The target is a thioredoxin family protein from Alphaproteobacteria.

Target sequence: MARKLTLGVLMLLTSFLANAAGAWAAELLMFDDPNCVWCRRWTAEIGPGYSRSPEGQQAPLRRIQIRDQSKAGVALARPINATPTFVLVEDGQEVGRIAGYAGKDFFYPMLEELLRKLPEPAPLPGPPLRSTMRLP

Starting nanobody, numbered sequentially along the chain: EVQLVESGGGLVQPGGSLRLSCTASGMISRISYMGWYRQAPGNQRELAATILSSGKPLYADSVKGRFTISRDKNTVYLQMNSLKPEDTAVYYCHLVHDNPGGIQDEYWGQGTQVTVSS

A model of the two together, with the target as the first chain:
């Protein structure tokens, strides 16, 4: 009797944690390396504002060195062979990628094309996202 | 399997015009964006112009006001006016679409040479 009750409590706790983790499944992986000039340019032009942007709140950034791509913990559709490469991931699955950094005026419009494939994001603690019910 | 067929490159005098076209064929689902990158000798490939699924065009500052991109279904056009020697490059068609698994994939054309002789 005691062993069955212990197993039941563990199963309930793991189910609860799994459900909570699923609410924050989307992330943007940035594959870079130390000698990447365009990665440094992205970091200077986009990096400071990314986490505060609506796109960055929907898909938080994670930086990964290209040589460590096997340790990313995600199912990549194909190997990463250039830097920077940005991969949108939902629930451990690659949704799509942006090869390279084309400049400040291109990054967010291209990322928004990928983000349209995601379901409506779960509500986040803090202020409302820019993309919700706001009029000009 | 997607194939990109480019046309319209060539030799032109400064101030002249060229029109590039690129048609995508094969198993194409939803196109996210389609356009052109260019690569001059000794330089990295750079985005010149692209058009999003919404129809919104995006241009590099170096071509804005001189180049016009448009799309009709699976064909994208680049009208290049007021060409300068600095526009000399190989122009590569670039396509991003959803594959059958719902993952965005990208394809590149073979490239078409544009030469603006001074």

All structures and effects described here are computed predictions and may not reflect real binding.

The first variant applies I103L to the starting nanobody, which serves as the template, the best design so far. Binder Ile103, in CDR3, rests against target Val95. The mutation is predicted to leave binding as it is. Leucine makes the same contact, probably because it offers a similar amount of hydrophobic surface.

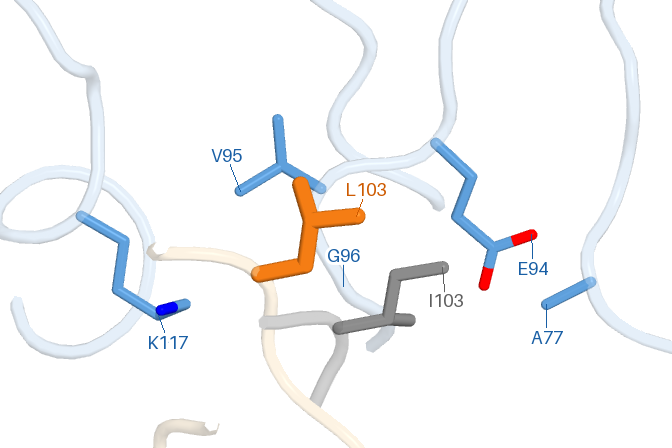
I103L beside target Ala77, Glu94, Val95, Gly96 and Lys117, with the old side chain gray, the new one orange and target residues blue. Dashes in these pictures mark polar contacts in a single prediction; the discussion ignores those that don't recur across predictions.

D105S changes binder Asp105, a CDR3 residue that forms a salt bridge with target Arg78. Predicted affinity is neither gained nor lost. Serine finds no lasting partner, so the bridge appears dispensable, as charge pairs exposed to water often are. The template keeps Asp105.

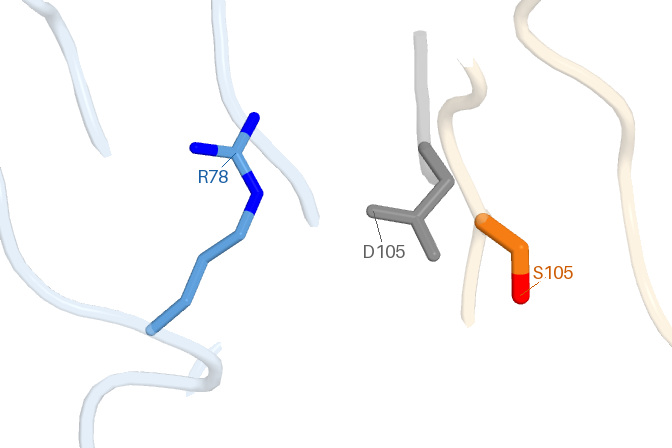
D105S beside target Arg78.

L52H replaces binder Leu52 in CDR2, which grazes Pro109 and Glu113 on a target helix. Under this mutation, predicted affinity goes down and the variant is set aside. The binder has no reliable placement, leaving no new contacts to interpret. A polar ring may be a poor match for the nonpolar surface around the proline.

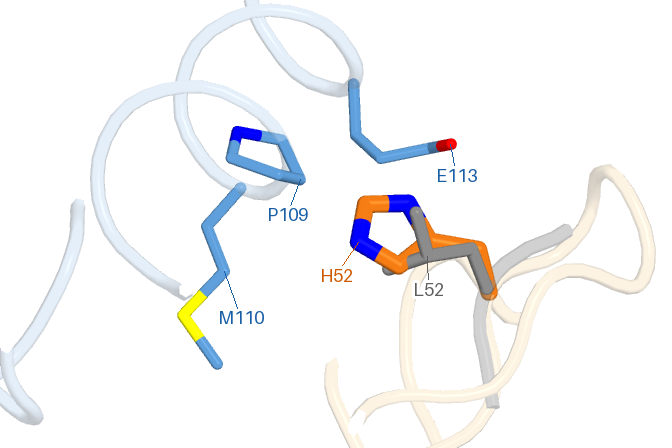
L52H laid onto the template's pose, with target Pro109, Met110 and Glu113.

Y33R alters binder Tyr33 in CDR1, which lies against target Met110. This mutation is expected to strengthen the interaction, and the variant becomes the template. Arg33 keeps the Met110 contact and adds a hydrogen bond to the backbone of target Arg97. Its long stem can cover the methionine while its tip reaches a polar partner, which may explain the gain. Binder Ser32 also picks up a hydrogen bond to target Glu113, and binder Asp61 a salt bridge with target Arg41.

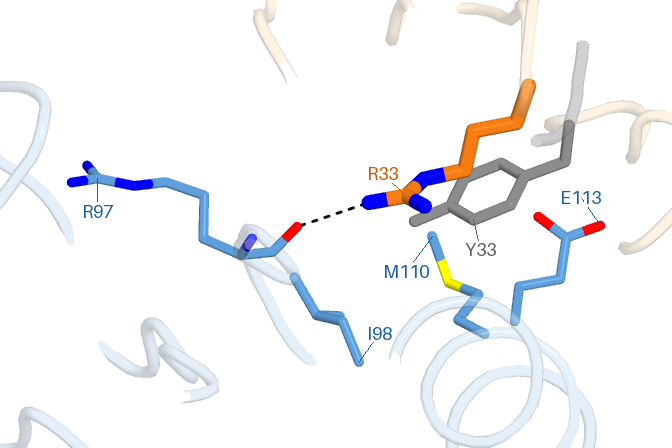
Y33R with target Arg97, Ile98, Met110 and Glu113.

I103N returns to binder Ile103, which in this template sits against target Ala77 and Glu94. Relative to the template, predicted binding is unchanged, and isoleucine stays. Asn103 only brushes target Val95, and hydrogen bonds from binder Ser32 to target Glu113 and from the binder Asn99 backbone to target Lys117 disappear. Tolerance of a polar replacement suggests that packing at 103 contributes little.

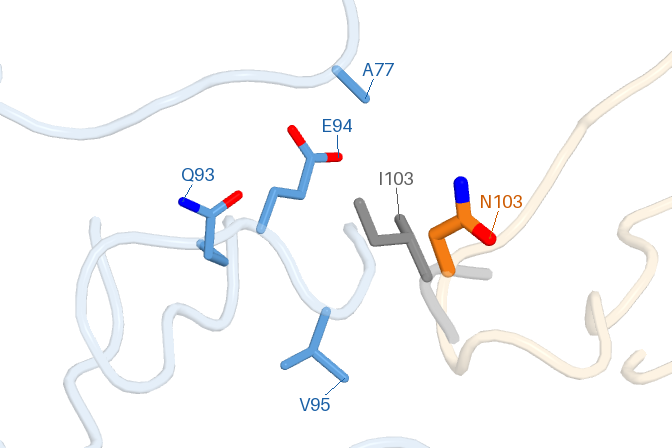
I103N with target Ala77, Gln93, Glu94 and Val95.

G102R/I103L changes neighboring CDR3 residues. The backbone of binder Gly102 hydrogen bonds to target Lys117, while Ile103 contacts target Ala77 and Glu94. The variant is predicted to bind more tightly than the template and replaces it. Arg102 preserves the backbone bond and adds a salt bridge to target Glu90, and Leu103 packs as isoleucine did. Since I103L was neutral earlier, the new charge pair is the likelier cause, although G102R is not tested alone.

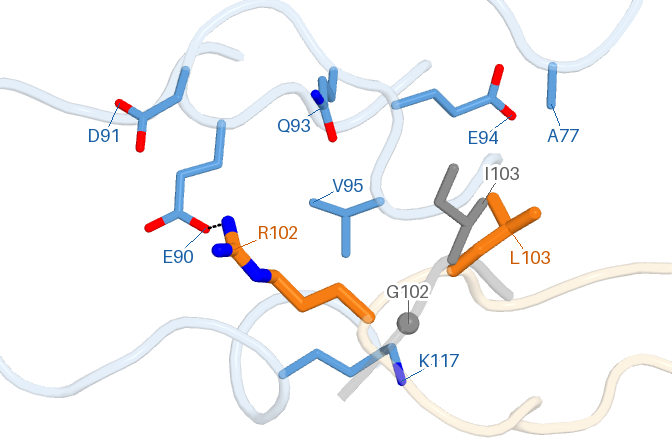
G102R/I103L with target Ala77, Glu90, Glu94, Val95 and Lys117.

R33K/S53A/L103N touches all three CDRs. Binder Arg33 now pairs with target Glu113 in addition to its Met110 and Arg97 contacts. Binder Ser53 hydrogen bonds to Glu113, and Leu103 lies against target Ala77 and Glu94. Together the mutations weaken predicted binding, so none is kept. Lys33 retains only the Met110 contact, while Ala53 and Asn103 make glancing contacts. Binder Gln104 also loses its backbone pairing with target Val95 and its packing against target Leu114. These losses plausibly add up, but no single mutation can be blamed.

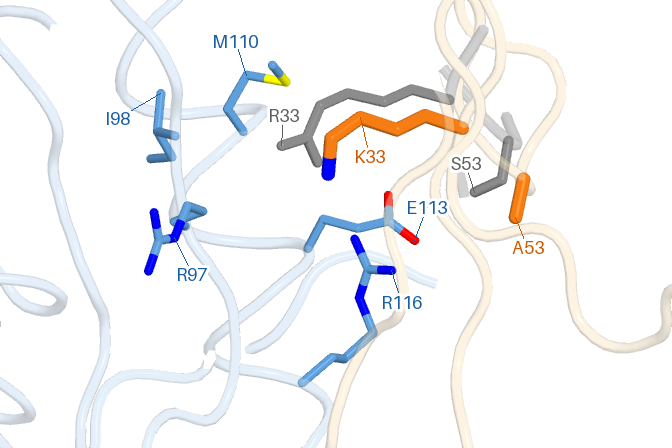
R33K/S53A with target Arg97, Ile98, Met110, Glu113 and Arg116.

L52W enlarges binder Leu52, which now leans on target Pro109 and Glu113. As a result, the model predicts a gain in affinity, and this becomes the template. Trp52 covers Pro109 and Met110, where a broad, largely nonpolar ring probably fits better than leucine or the smaller, more polar histidine. Binder Gln104 gains a hydrogen bond to target Glu113. The improvement comes despite the loss of links from binder Arg33, Ser53 and Asp98 to the target's Arg97 backbone, Glu113 and Lys117, respectively.

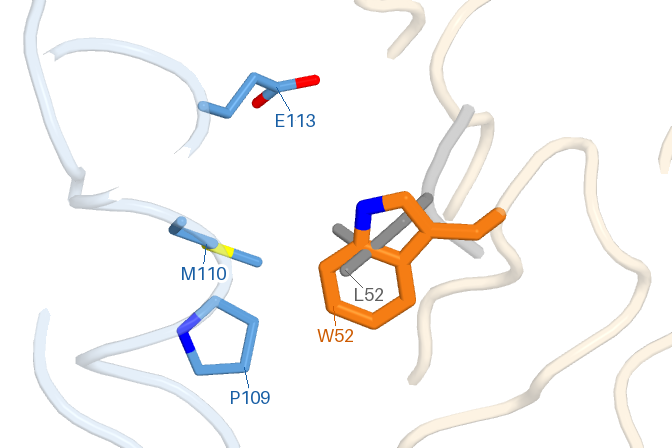
L52W with target Pro109, Met110 and Glu113.

W52Y/L58I/R102Y changes binder Trp52 on target Pro109 and Met110, binder Leu58 in CDR2 on target Asp105 and Phe106, and binder Arg102, which bonds to the side chain and backbone of target Glu90. Predicted affinity falls sharply, and the template stands. The model cannot place this variant with confidence. Disturbing the helix packing while removing the charge at 102 may be too much, though the individual effects cannot be separated.

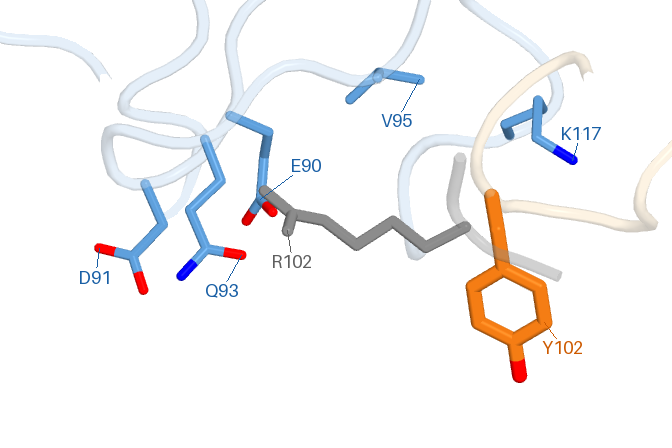
R102Y laid onto the template's pose, with target Glu90, Asp91, Gln93, Val95 and Lys117.

S32H replaces binder Ser32 in CDR1, a hydrogen bond donor to target Glu113. The mutation is expected to weaken the interaction greatly and is dropped. His32 presses against the glutamate without forming that bond. The position seems to suit a small hydroxyl better than a bulky ring.

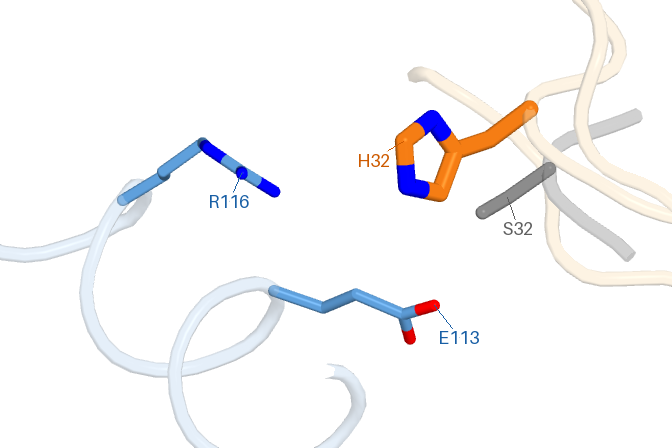
S32H with target Glu113 and Arg116.

W52Y/R102Q again changes the binder's tryptophan over target Pro109 and Met110 and its arginine at target Glu90. Relative to the template, modelled binding deteriorates severely, and neither mutation is kept. Tyr52 trades the packing for a hydrogen bond to the Met110 backbone. Gln102 loses Glu90 and bonds only through its backbone to target Lys117. The new hydrogen bonds apparently cannot replace the ring contact and salt bridge, although either mutation could dominate the loss.

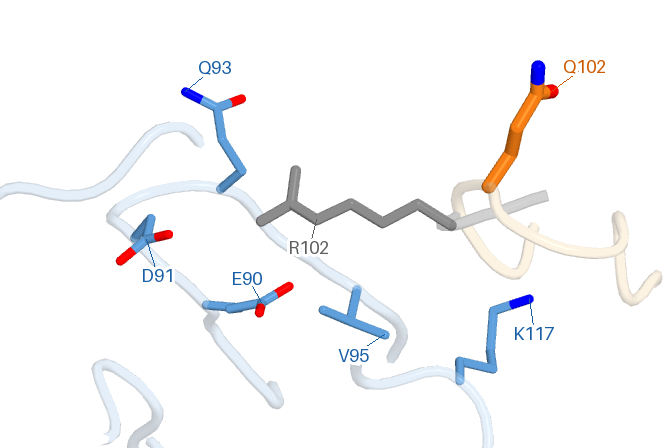
R102Q with target Glu90, Asp91, Gln93, Val95 and Lys117.

V96L lengthens binder Val96 in CDR3, which has only a glancing contact with target Glu113. The variant is predicted to bind far less tightly than the template and is discarded. Leu96 makes no consistent target contact, and the binder shifts. Its framework Leu47 leaves target Ala102, and its Gln104 loses the bond to Glu113. Direct contacts at 96 do not explain this, but the beta-branched valine may help hold CDR3 in shape.

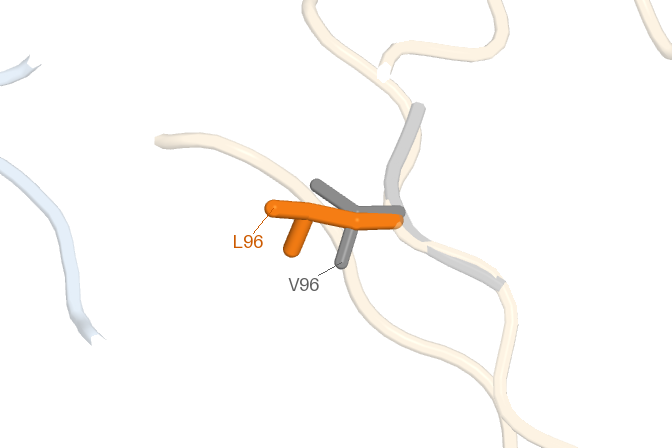
V96L, with the template binder laid onto the variant's pose.

S32D/N99Y/G101Y changes binder Ser32, which bonds to target Glu113, along with CDR3 residues Asn99 and Gly101, whose backbones bond to target Lys117. These mutations greatly weaken predicted binding and are not carried forward. No dependable pose emerges. Aspartate could repel Glu113, and the tyrosines could distort a loop that relies on glycine's flexibility, but neither explanation is tested separately.

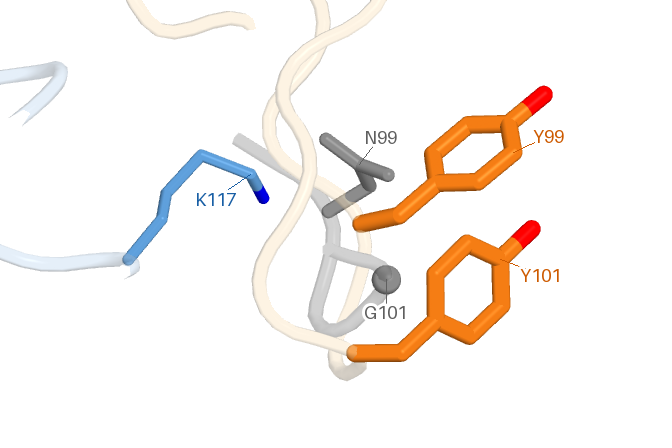
N99Y/G101Y laid onto the template's pose, with target Lys117.

Q104M alters binder Gln104 in CDR3. It pairs backbone to backbone with target Val95, hydrogen bonds to target Glu113, and lies against target Leu114 and Lys117. As a result of the mutation, predicted affinity rises, giving a new template. Met104 preserves the backbone pairing and packs against all three of those helix residues, suggesting that a long nonpolar side chain can make up for the lost hydrogen bond. Binder Thr50 also reaches target Phe106, and binder Asp98 regains its salt bridge with Lys117.

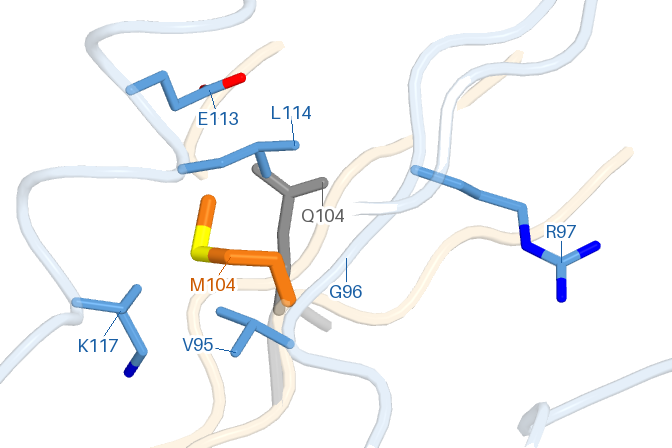
Q104M with target Val95, Gly96, Arg97, Glu113, Leu114 and Lys117.

S29F/H94Q/M104Q changes binder Ser29 in CDR1 and His94 at the base of CDR3, neither in regular contact with the target, and reverts the Met104 that lies against target Glu113, Leu114 and Lys117. Under these mutations, predicted affinity goes up, and the variant becomes the template. Phe29 makes no lasting contact, Gln94 just reaches target Ala99, and Gln104 recovers its bond to Glu113. Binder framework Gln44 now contacts target Cys36 and Trp38 and bonds to the Val37 backbone.

This variant differs from the earlier Gln104 template only by S29F/H94Q, so that pair appears beneficial. Their own contacts do not explain why, and they may act by adjusting how the binder sits.

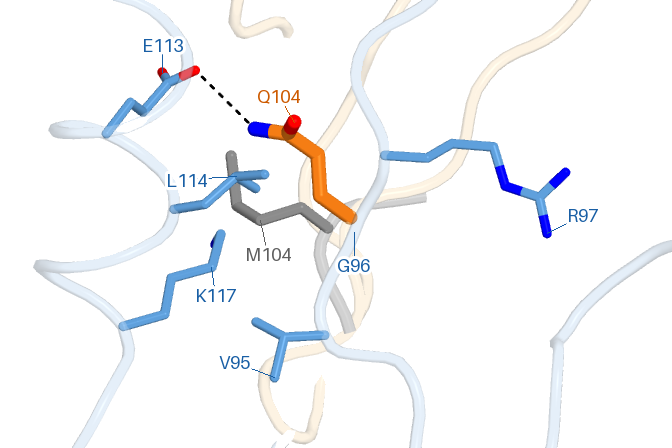
M104Q with target Val95, Gly96, Arg97, Glu113, Leu114 and Lys117.

Q104G removes the side chain of binder Gln104, the residue engaging target Val95, Glu113, Leu114 and Lys117. The mutation is expected to weaken the interaction drastically and is not kept. Gly104 only skims Val95, the binder moves, and its Gln44 leaves target Cys36, Val37 and Trp38. Since both glutamine and methionine are accommodated, a long side chain here probably fills the space by Leu114 and steadies the backbone pairing.

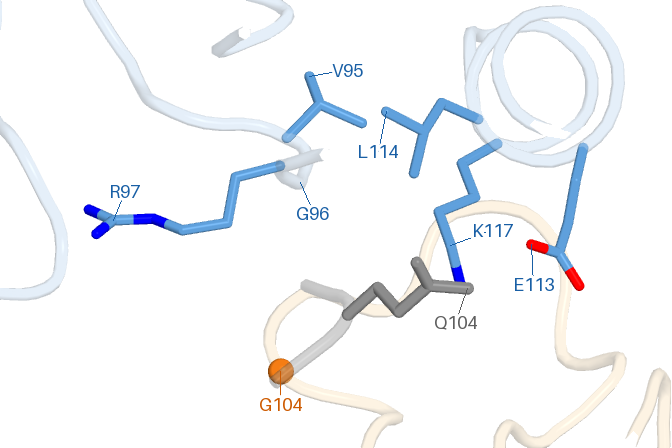
Q104G with target Val95, Gly96, Arg97, Glu113, Leu114 and Lys117.

The best design overall carries S29F/Y33R/L52W/H94Q/G102R/I103L. It has a confidently modelled interface and is predicted to bind far better than the starting nanobody.

Final sequence: EVQLVESGGGLVQPGGSLRLSCTASGMIFRISRMGWYRQAPGNQRELAATIWSSGKPLYADSVKGRFTISRDKNTVYLQMNSLKPEDTAVYYCQLVHDNPGRLQDEYWGQGTQVTVSS

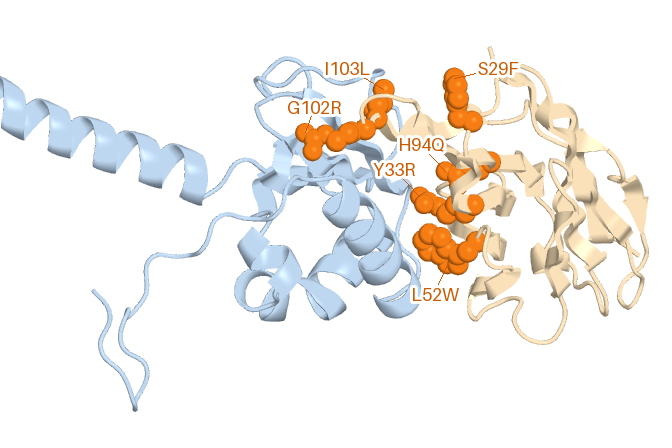
The final complex, with the target pale blue, the binder pale orange and the side chains that differ from the start as orange spheres.

The predictions favor a binder that covers the target helix running through Phe106 to Lys117 while pairing its CDR3 backbone with the target strand at Val95. On the binder, they favor tryptophan at 52 over target Pro109 and Met110, arginine at 33 spanning Met110 and Glu113, and a small hydrogen bond donor, serine, at 32. Position 104 needs a long side chain such as glutamine or methionine against target Leu114 and Lys117, and arginine at 102 suits target Glu90.

Binder Leu47 and Leu58 cover target Phe106, and Gln44 reaches the region around target Trp38, though none is tested alone. Binder Phe29 and Gln94 are favored as a pair, while positions 103 and 105 appear tolerant. The binder changes to avoid are histidine at 32 or 52, leucine at 96 and glycine at 104. The predictions also disfavor combinations that strip polar partners from target Glu113, give up Trp52 and Arg102 together, or join an acidic residue at 32 with bulky rings at the tip of CDR3.